Side-chain changes in a minibinder against a bacterial transposase

The target was a bacterial transposase, or possibly one domain of it: MIRIDAMWLATEAVDMRAGPGRLLALVVAVFGAAQAHHGYIFANARGTRLKLLVNDGFGVWCAARRLHQGRFLWTAQTAANGVALTQPQFDALIIGLPWARLEEMQRIAYV

The starting minibinder was: DNSRIPLPFEIEEKPNEIIYRGISKEEVEEYKRFFQEILDKLGFPLIEVVIREEGDTSQLVLRPKQ

Co-folded model of the target and the binder:
Amino acid sequence: MIRIDAMWLATEAVDMRAGPGRLLALVVAVFGAAQAHHGYIFANARGTRLKLLVNDGFGVWCAARRLHQGRFLWTAQTAANGVALTQPQFDALIIGLPWARLEEMQRIAYV
Amino acid sequence: DNSRIPLPFEIEEKPNEIIYRGISKEEVEEYKRFFQEILDKLGFPLIEVVIREEGDTSQLVLRPKQ
């Protein structure tokens, strides 16, 4: 059973050929640590592949995801090494919805 | 083999809408339902999912409700 208490999205693309060890090294470089029960999310530049790395306190899981259609939409944030995701934001990300733009679009509808 | 697997549908990001292009007409209704269910779950009821026809394929358009 994998419990994930927090999810972090890396804002820079990564080579999807990287194995779990290299991804773990990237987690430490980008986020400072691979905290227990935290998930760390990386994608390639095209947004066609996503990897999730989770430290469960006993070991490291790495999952790869590819959509049948569409792509993962990535934020172009300028300030942070990574972005914390809520569960709804993660759910939107993994199916190719514009998770970072949903609040803006909602606010525009109120105008 | 690299004999051209169809690429994922194209996504256009515009200031007021996101367009998912090149969706088969057979699949587009299922995608619309699924996106709408997720948007509802996320608390964004004022974002609509609209189907547009584009020749032999369809588009899904996410935009603020008009």

All structures and binding effects described here were computed, and none was measured.

1. The first candidate put arginine in place of the binder's Glu13, a strand residue grazing target Leu73 and Arg101, and leucine in place of Phe44, a loop residue against target Leu102, Glu103 and Gln106. Predicted binding was reduced, so the start remained the working design. No reliable complex emerged to show why.

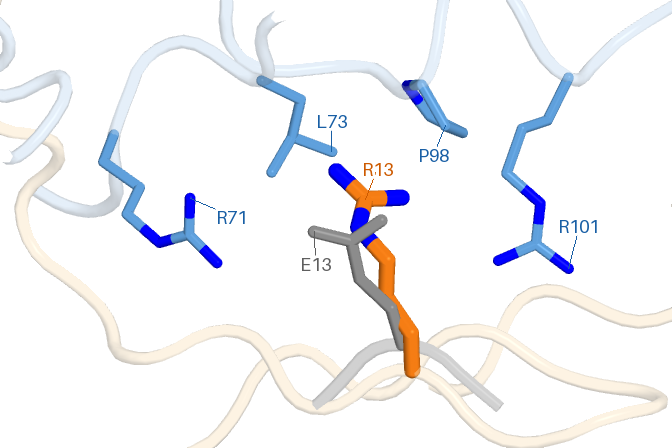
Arginine (orange) in place of Glu13 (gray), overlaid on the earlier pose, with target Leu73 and Arg101 (blue). The close-ups each come from a single predicted structure, whose polar contacts are dashed; a bond that most other predictions lack is treated as absent in the text.

2. Leucine went in place of Ile11, aspartate in place of Glu17 and valine in place of Leu46. Ile11 had rested on target Arg71 and Leu73, Glu17 was peripheral, and Leu46 lay against target Gln106, Ala109 and Tyr110. The modelled interaction got weaker. The pose was uncertain, but side-chain branching may have mattered.

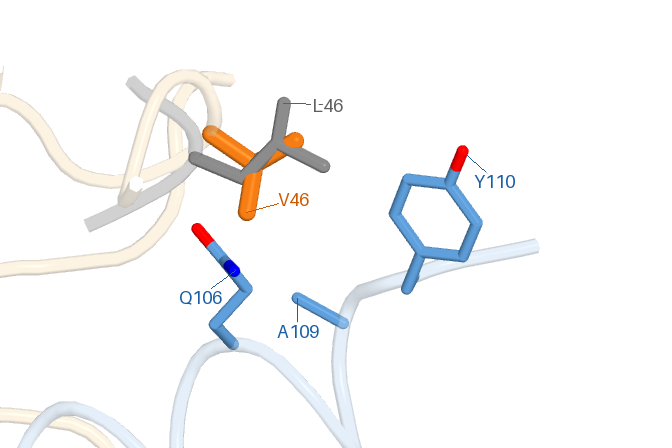
Valine in place of Leu46, with target Gln106, Ala109 and Tyr110.

3. This candidate had glycine in place of Phe35, asparagine in place of Leu42 and tyrosine in place of Pro64. From the helix, Phe35 had covered target Ile95 and Leu97, and Leu42 met target Pro88; Pro64 touched target Met105, Ile108 and Ala109. Predicted binding was reduced. With no dependable pose, lost hydrophobic contact was only a plausible cause.

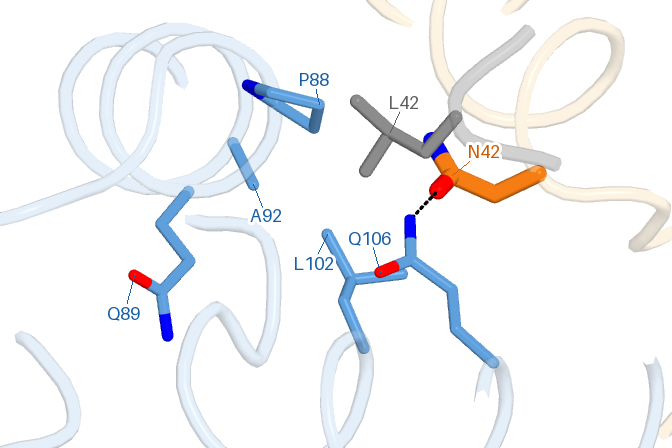
Asparagine in place of Leu42, with target Pro88, Gln89 and Ala92.

4. Next came methionine in place of Lys14, valine in place of Leu39 and alanine in place of Gly43. These had, respectively, hydrogen-bonded to target Arg101, pressed on target Leu102 and brushed target Gln106. Predicted binding was essentially unchanged, and the changes were not kept. The Arg101 bond survived, as it used the binder's backbone. Contact with target Leu102 loosened, perhaps offset by gains at target Leu97 and Gln89.

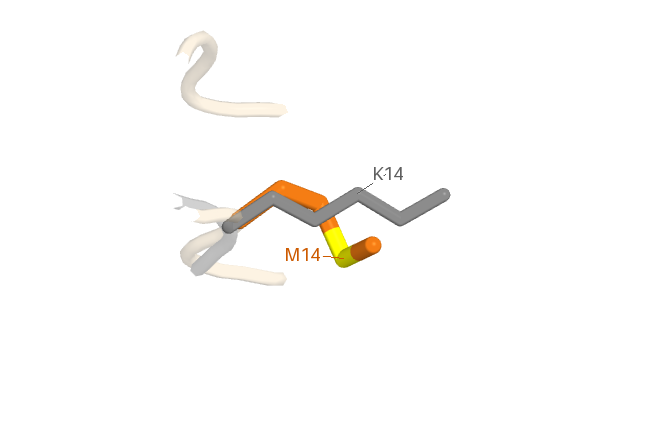
Methionine in place of Lys14, with the old binder overlaid on the new pose.

5. The loops received isoleucine in place of Pro8, glycine in place of Phe44 and serine in place of Lys65. Only Phe44, around target Leu102, had made substantial contact. The changes were predicted to weaken binding. The binder could not be placed reliably, possibly because glycine left that patch uncovered.

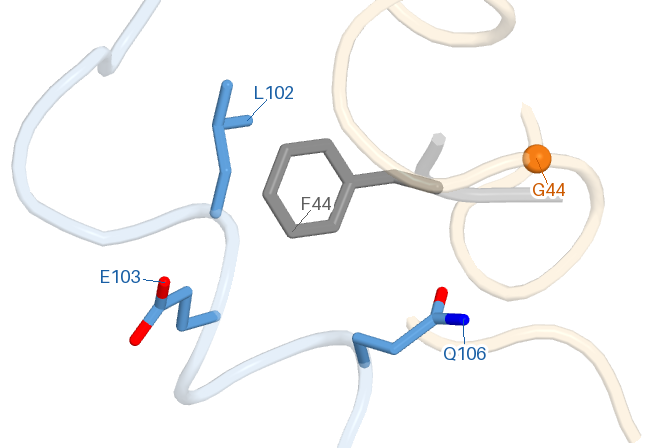
Glycine in place of Phe44, overlaid on the earlier pose, with target Leu102, Glu103 and Gln106.

6. Glutamine in place of the peripheral Glu17 accompanied glycine in place of Leu39 and phenylalanine in place of Leu42, helix residues that met target Leu102 and Pro88, respectively. This was expected to reduce affinity. No trustworthy pose resulted; glycine may have loosened the helix, or the ring crowded the interface.

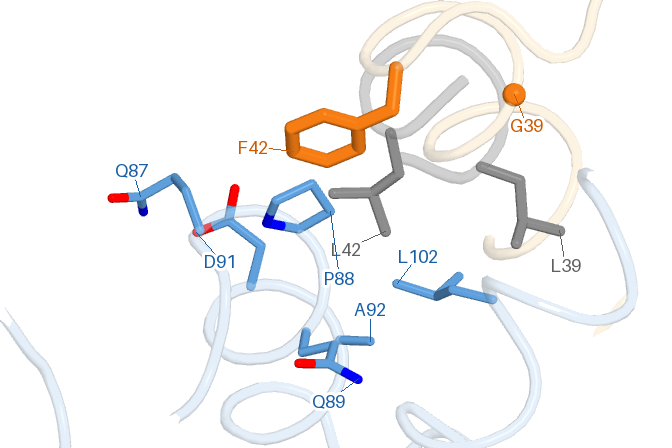
Phenylalanine in place of Leu42 and glycine in place of Leu39, with target Pro88, Ala92 and Leu102.

7. Methionine went in place of both Ile18 and Leu42, and tyrosine in place of Pro64. Their target partners had included Pro98, Pro88 and Met105, respectively. The modelled interaction got weaker. Its geometry was unresolved, though longer side chains may have fitted these sites poorly.

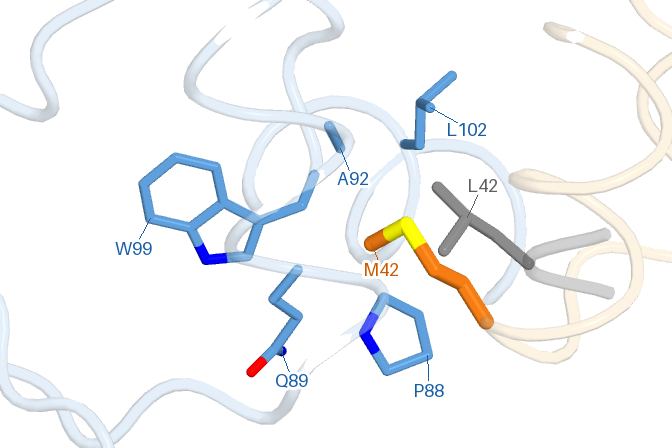
Methionine in place of Leu42, with target Pro88, Ala92 and Trp99.

8. Isoleucine in place of Pro8 was combined with leucine in place of Ile11 and glycine in place of Phe44. Pro8 had no steady partner, while Ile11 and Phe44 sat against the target's Leu73 and Leu102 patches. Predicted binding was reduced, leaving the start as the working design. No convincing pose emerged, and disturbing either patch could have been responsible.

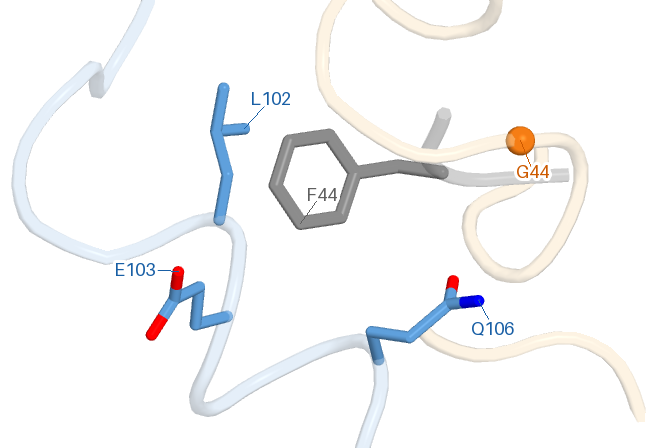
Glycine in place of Phe44, superposed on the earlier pose beside target Leu102, Glu103 and Gln106.

9. This candidate carried tyrosine in place of Phe44 and valine in place of Ile47. Both old residues had touched target Leu102, with Ile47, on a strand, also reaching target Met105. The modelled interaction got much stronger, and this became the working design. Tyr44 met target Pro88, Leu102 and Glu103, while Val47 kept its predecessor's partners. The longer, more polar aromatic may have bridged the site better, but neither change was tested alone.

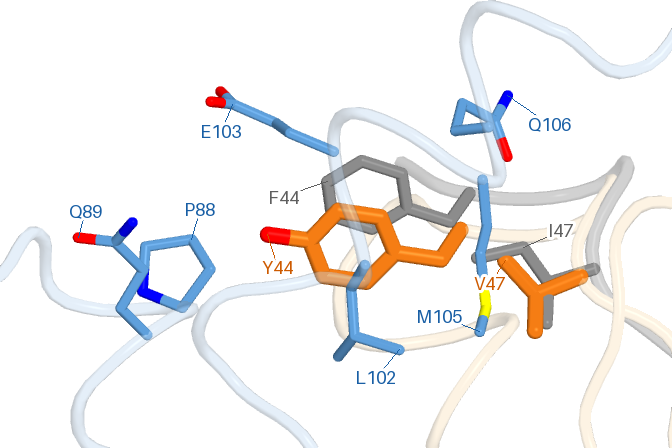
Tyrosine in place of Phe44 and valine in place of Ile47, with target Pro88, Leu102, Glu103 and Met105.

10. Glutamate went in place of Pro45, which had grazed target Gln106, and asparagine in place of Leu46, which had leaned on target Gln106 and Ala109. Predicted binding was greatly reduced. Asn46 kept those partners and Tyr44 gained a hydrogen bond to target Glu103, although Pro64 lost target Ala109. The contacts explained little; the loop may have needed proline's stiffness or leucine's nonpolar surface.

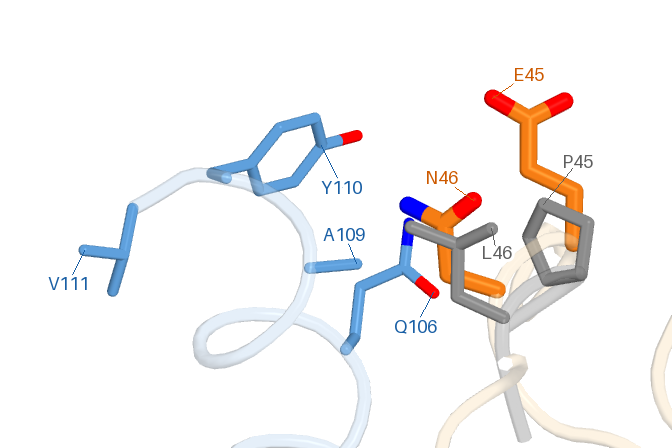
Asparagine in place of Leu46 and glutamate in place of Pro45, with target Gln106, Ala109 and Tyr110.

11. Aspartate in place of Asn16, which had skimmed target Arg101 and Met105, came with alanine in place of Tyr44, which had spanned target Pro88, Leu102 and Glu103. The pair was predicted to weaken binding sharply. No reliable pose remained, and losing the ring seemed the likelier cause.

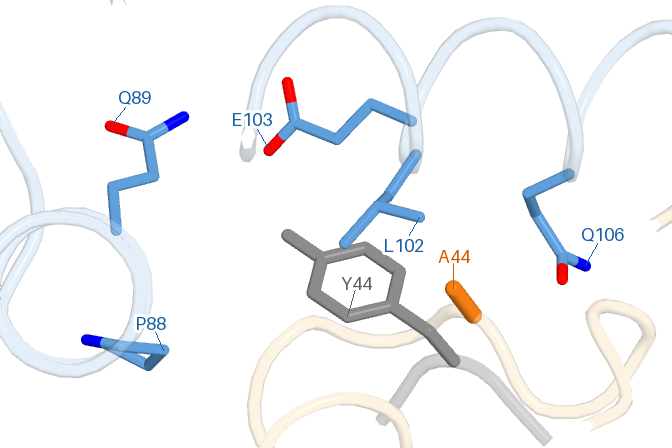
Alanine in place of Tyr44, with target Pro88, Leu102 and Glu103.

12. The changes were aspartate in place of Ile5, threonine in place of Pro45 and phenylalanine in place of Leu46. Ile5 had lacked a steady partner; the others adjoined target Gln106. The modelled interaction got much weaker. Its arrangement was uncertain, but, like candidate 10, it suggested a sensitive loop.

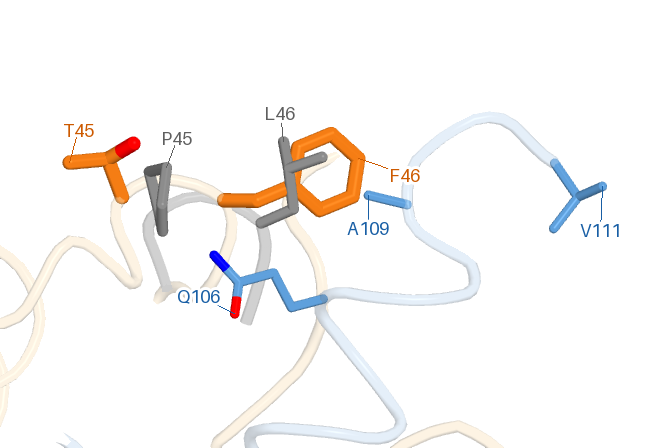
Phenylalanine in place of Leu46 and threonine in place of Pro45, with target Gln106, Ala109 and Val111.

13. Proline went in place of Ile5, valine in place of Ile18 and threonine in place of Ile38. Ile18 had contacted target Pro98 and Arg101 from a strand, and Ile38 target Ile95 from the helix. Predicted binding was improved, and all three changes entered the working design. Val18 and Thr38 kept those partners, and Pro5 found none. Smaller branched side chains may have fitted more comfortably, but the contacts did not show why.

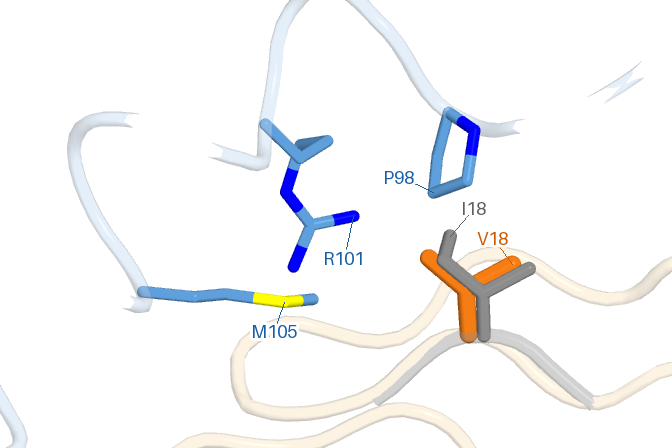
Valine in place of Ile18, with target Pro98, Arg101 and Met105.

14. The strands received aspartate in place of Glu13, phenylalanine in place of Leu62 and lysine in place of Pro64. Glu13 had formed a salt bridge with target Arg101, Leu62 met target Pro98, and Pro64 nestled against target Met105, Ile108 and Ala109. This was expected to reduce affinity. The bridge persisted and Phe62 added target Leu97. Lys64 hydrogen-bonded to the backbone of target Arg107 but left Ile108 and Ala109, perhaps a poor trade for hydrophobic contact.

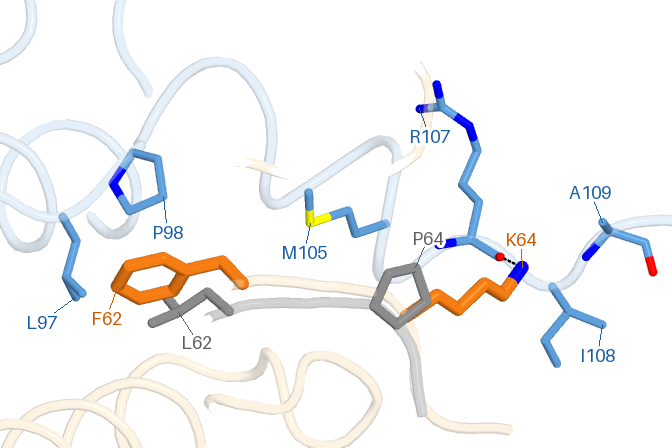
Lysine in place of Pro64 and phenylalanine in place of Leu62, with target Leu97, Pro98, Met105 and Arg107.

15. This candidate had asparagine in place of Glu27, glutamate in place of Pro45 and isoleucine in place of Val47. Only Val47, against target Met105 and Gln106, had made firm contact. Predicted binding was reduced. Ile47 met target Leu102 and Met105, while Asn27 and Glu45 stayed peripheral. The cause was unclear, although every candidate replacing Pro45 had fared worse.

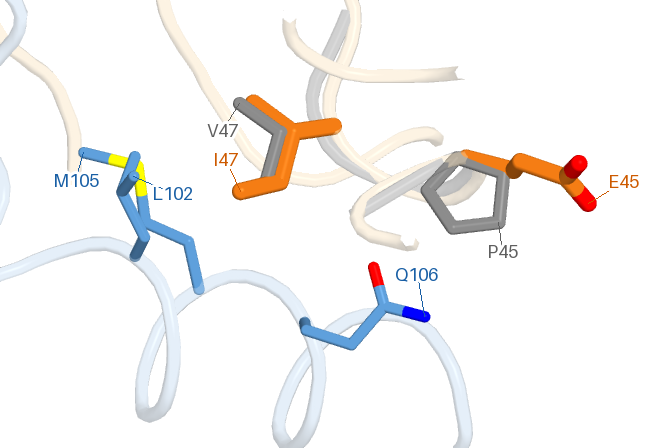
Isoleucine in place of Val47 and glutamate in place of Pro45, with target Leu102, Met105 and Gln106.

16. Glycine went in place of Pro8, methionine in place of Phe9 and isoleucine in place of Leu42. Phe9 and, faintly, Pro8 had touched target Gln69 and Gly70; Leu42 now lay on target Asp91 and Ala92. The combination was expected to enhance affinity and became the working design. Met9 kept its partners and Ile42 added target Pro88. Binder Asn2, Pro6 and Glu27 also engaged target Arg46, Thr48 and Gln69, respectively. Better helix packing or a more flexible N-terminal loop could have contributed.

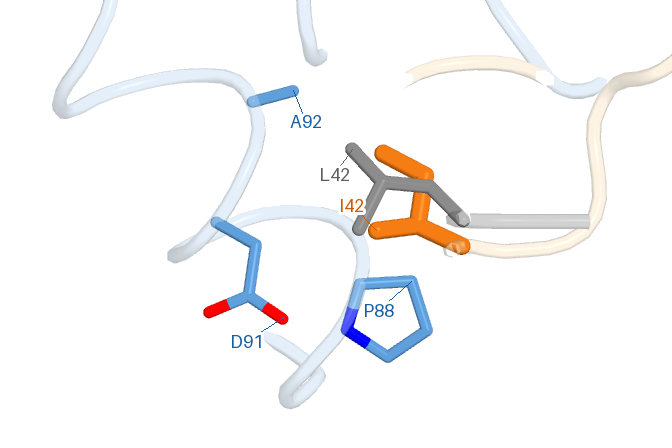
Isoleucine in place of Leu42, with target Pro88, Asp91 and Ala92.

17. Alanine in place of Lys14, whose backbone had bonded to target Arg101, accompanied leucine in place of Tyr20, which had hydrogen-bonded to the backbone of target Gly96. Predicted binding was greatly reduced. Ala14 kept its bond, but Leu20 found no steady partner, and contacts with target Arg46, Thr48 and Arg71 were lost. Since position 14 had tolerated methionine, removing tyrosine was the likelier cause.

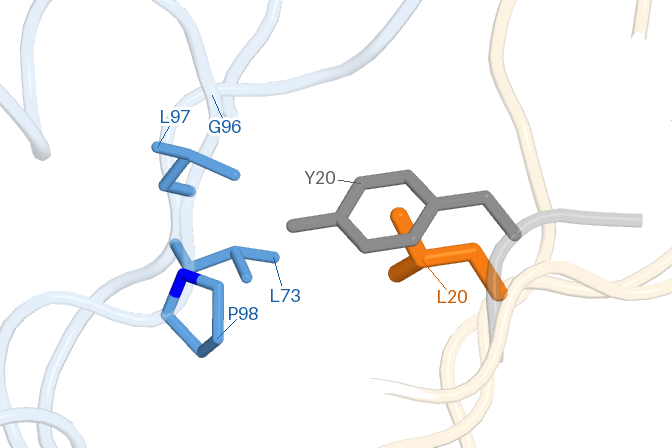
Leucine in place of Tyr20, with target Gly96, Leu97 and Pro98.

18. Proline went in place of Gly8, leucine in place of Ile11 and tyrosine in place of Glu17. Ile11 had rested on target Arg71 and Leu73; the others made glancing contacts. The modelled interaction got weaker. Pro8 settled against target Gln69, but Leu11 lost Arg71, and binder Asn2 and Pro6 lost their partners. A stiffer loop or altered branching might have been responsible.

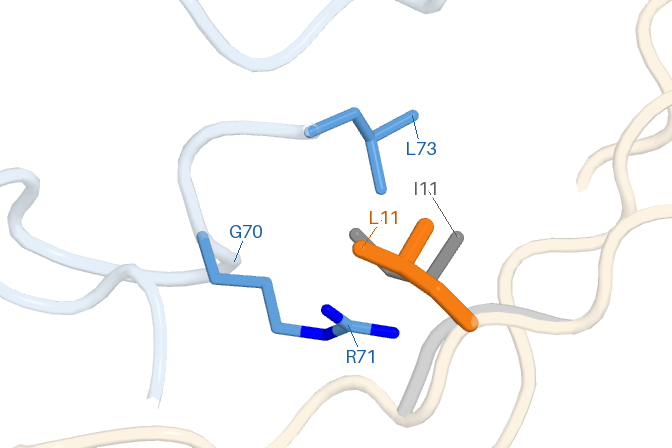
Leucine in place of Ile11, with target Gly70, Arg71 and Leu73.

Candidate 16 was the best overall, with predicted binding greatly improved over the start. It carried Pro5, Gly8, Met9, Val18, Thr38, Ile42, Tyr44 and Val47: DNSRPPLGMEIEEKPNEVIYRGISKEEVEEYKRFFQETLDKIGYPLVEVVIREEGDTSQLVLRPKQ

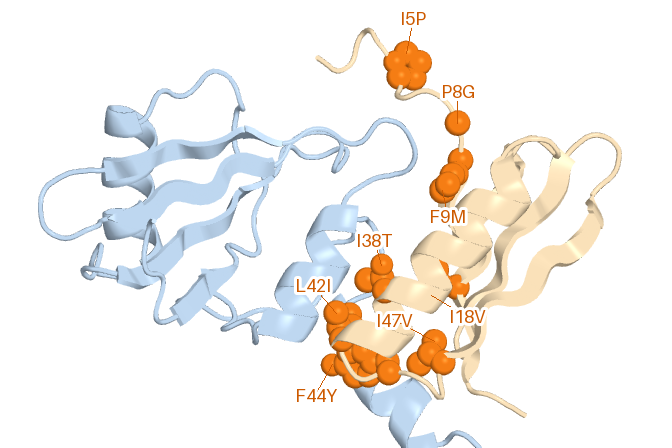
The final complex, with the target pale blue, the binder pale orange and the changed side chains as orange spheres.

The predictions favored closely fitted, mostly nonpolar cover for the target surface from Pro88 to Val111. On the binder, that meant tyrosine at 44, proline at 45 and 64, leucine at 46, and compact branched side chains at 18, 38, 42 and 47. They also favored Tyr20 bonding to target Gly96, Ile11 against target Arg71 and Leu73, a flexible position 8, and binder backbone bonds to target Arg101 and Gln106. Because changes always came in groups, these preferences remained inferences. The predictions disfavored candidates that removed the ring at 20 or 44, put glycine in the helix, replaced Pro45 or Leu46, or placed a large side chain at 64.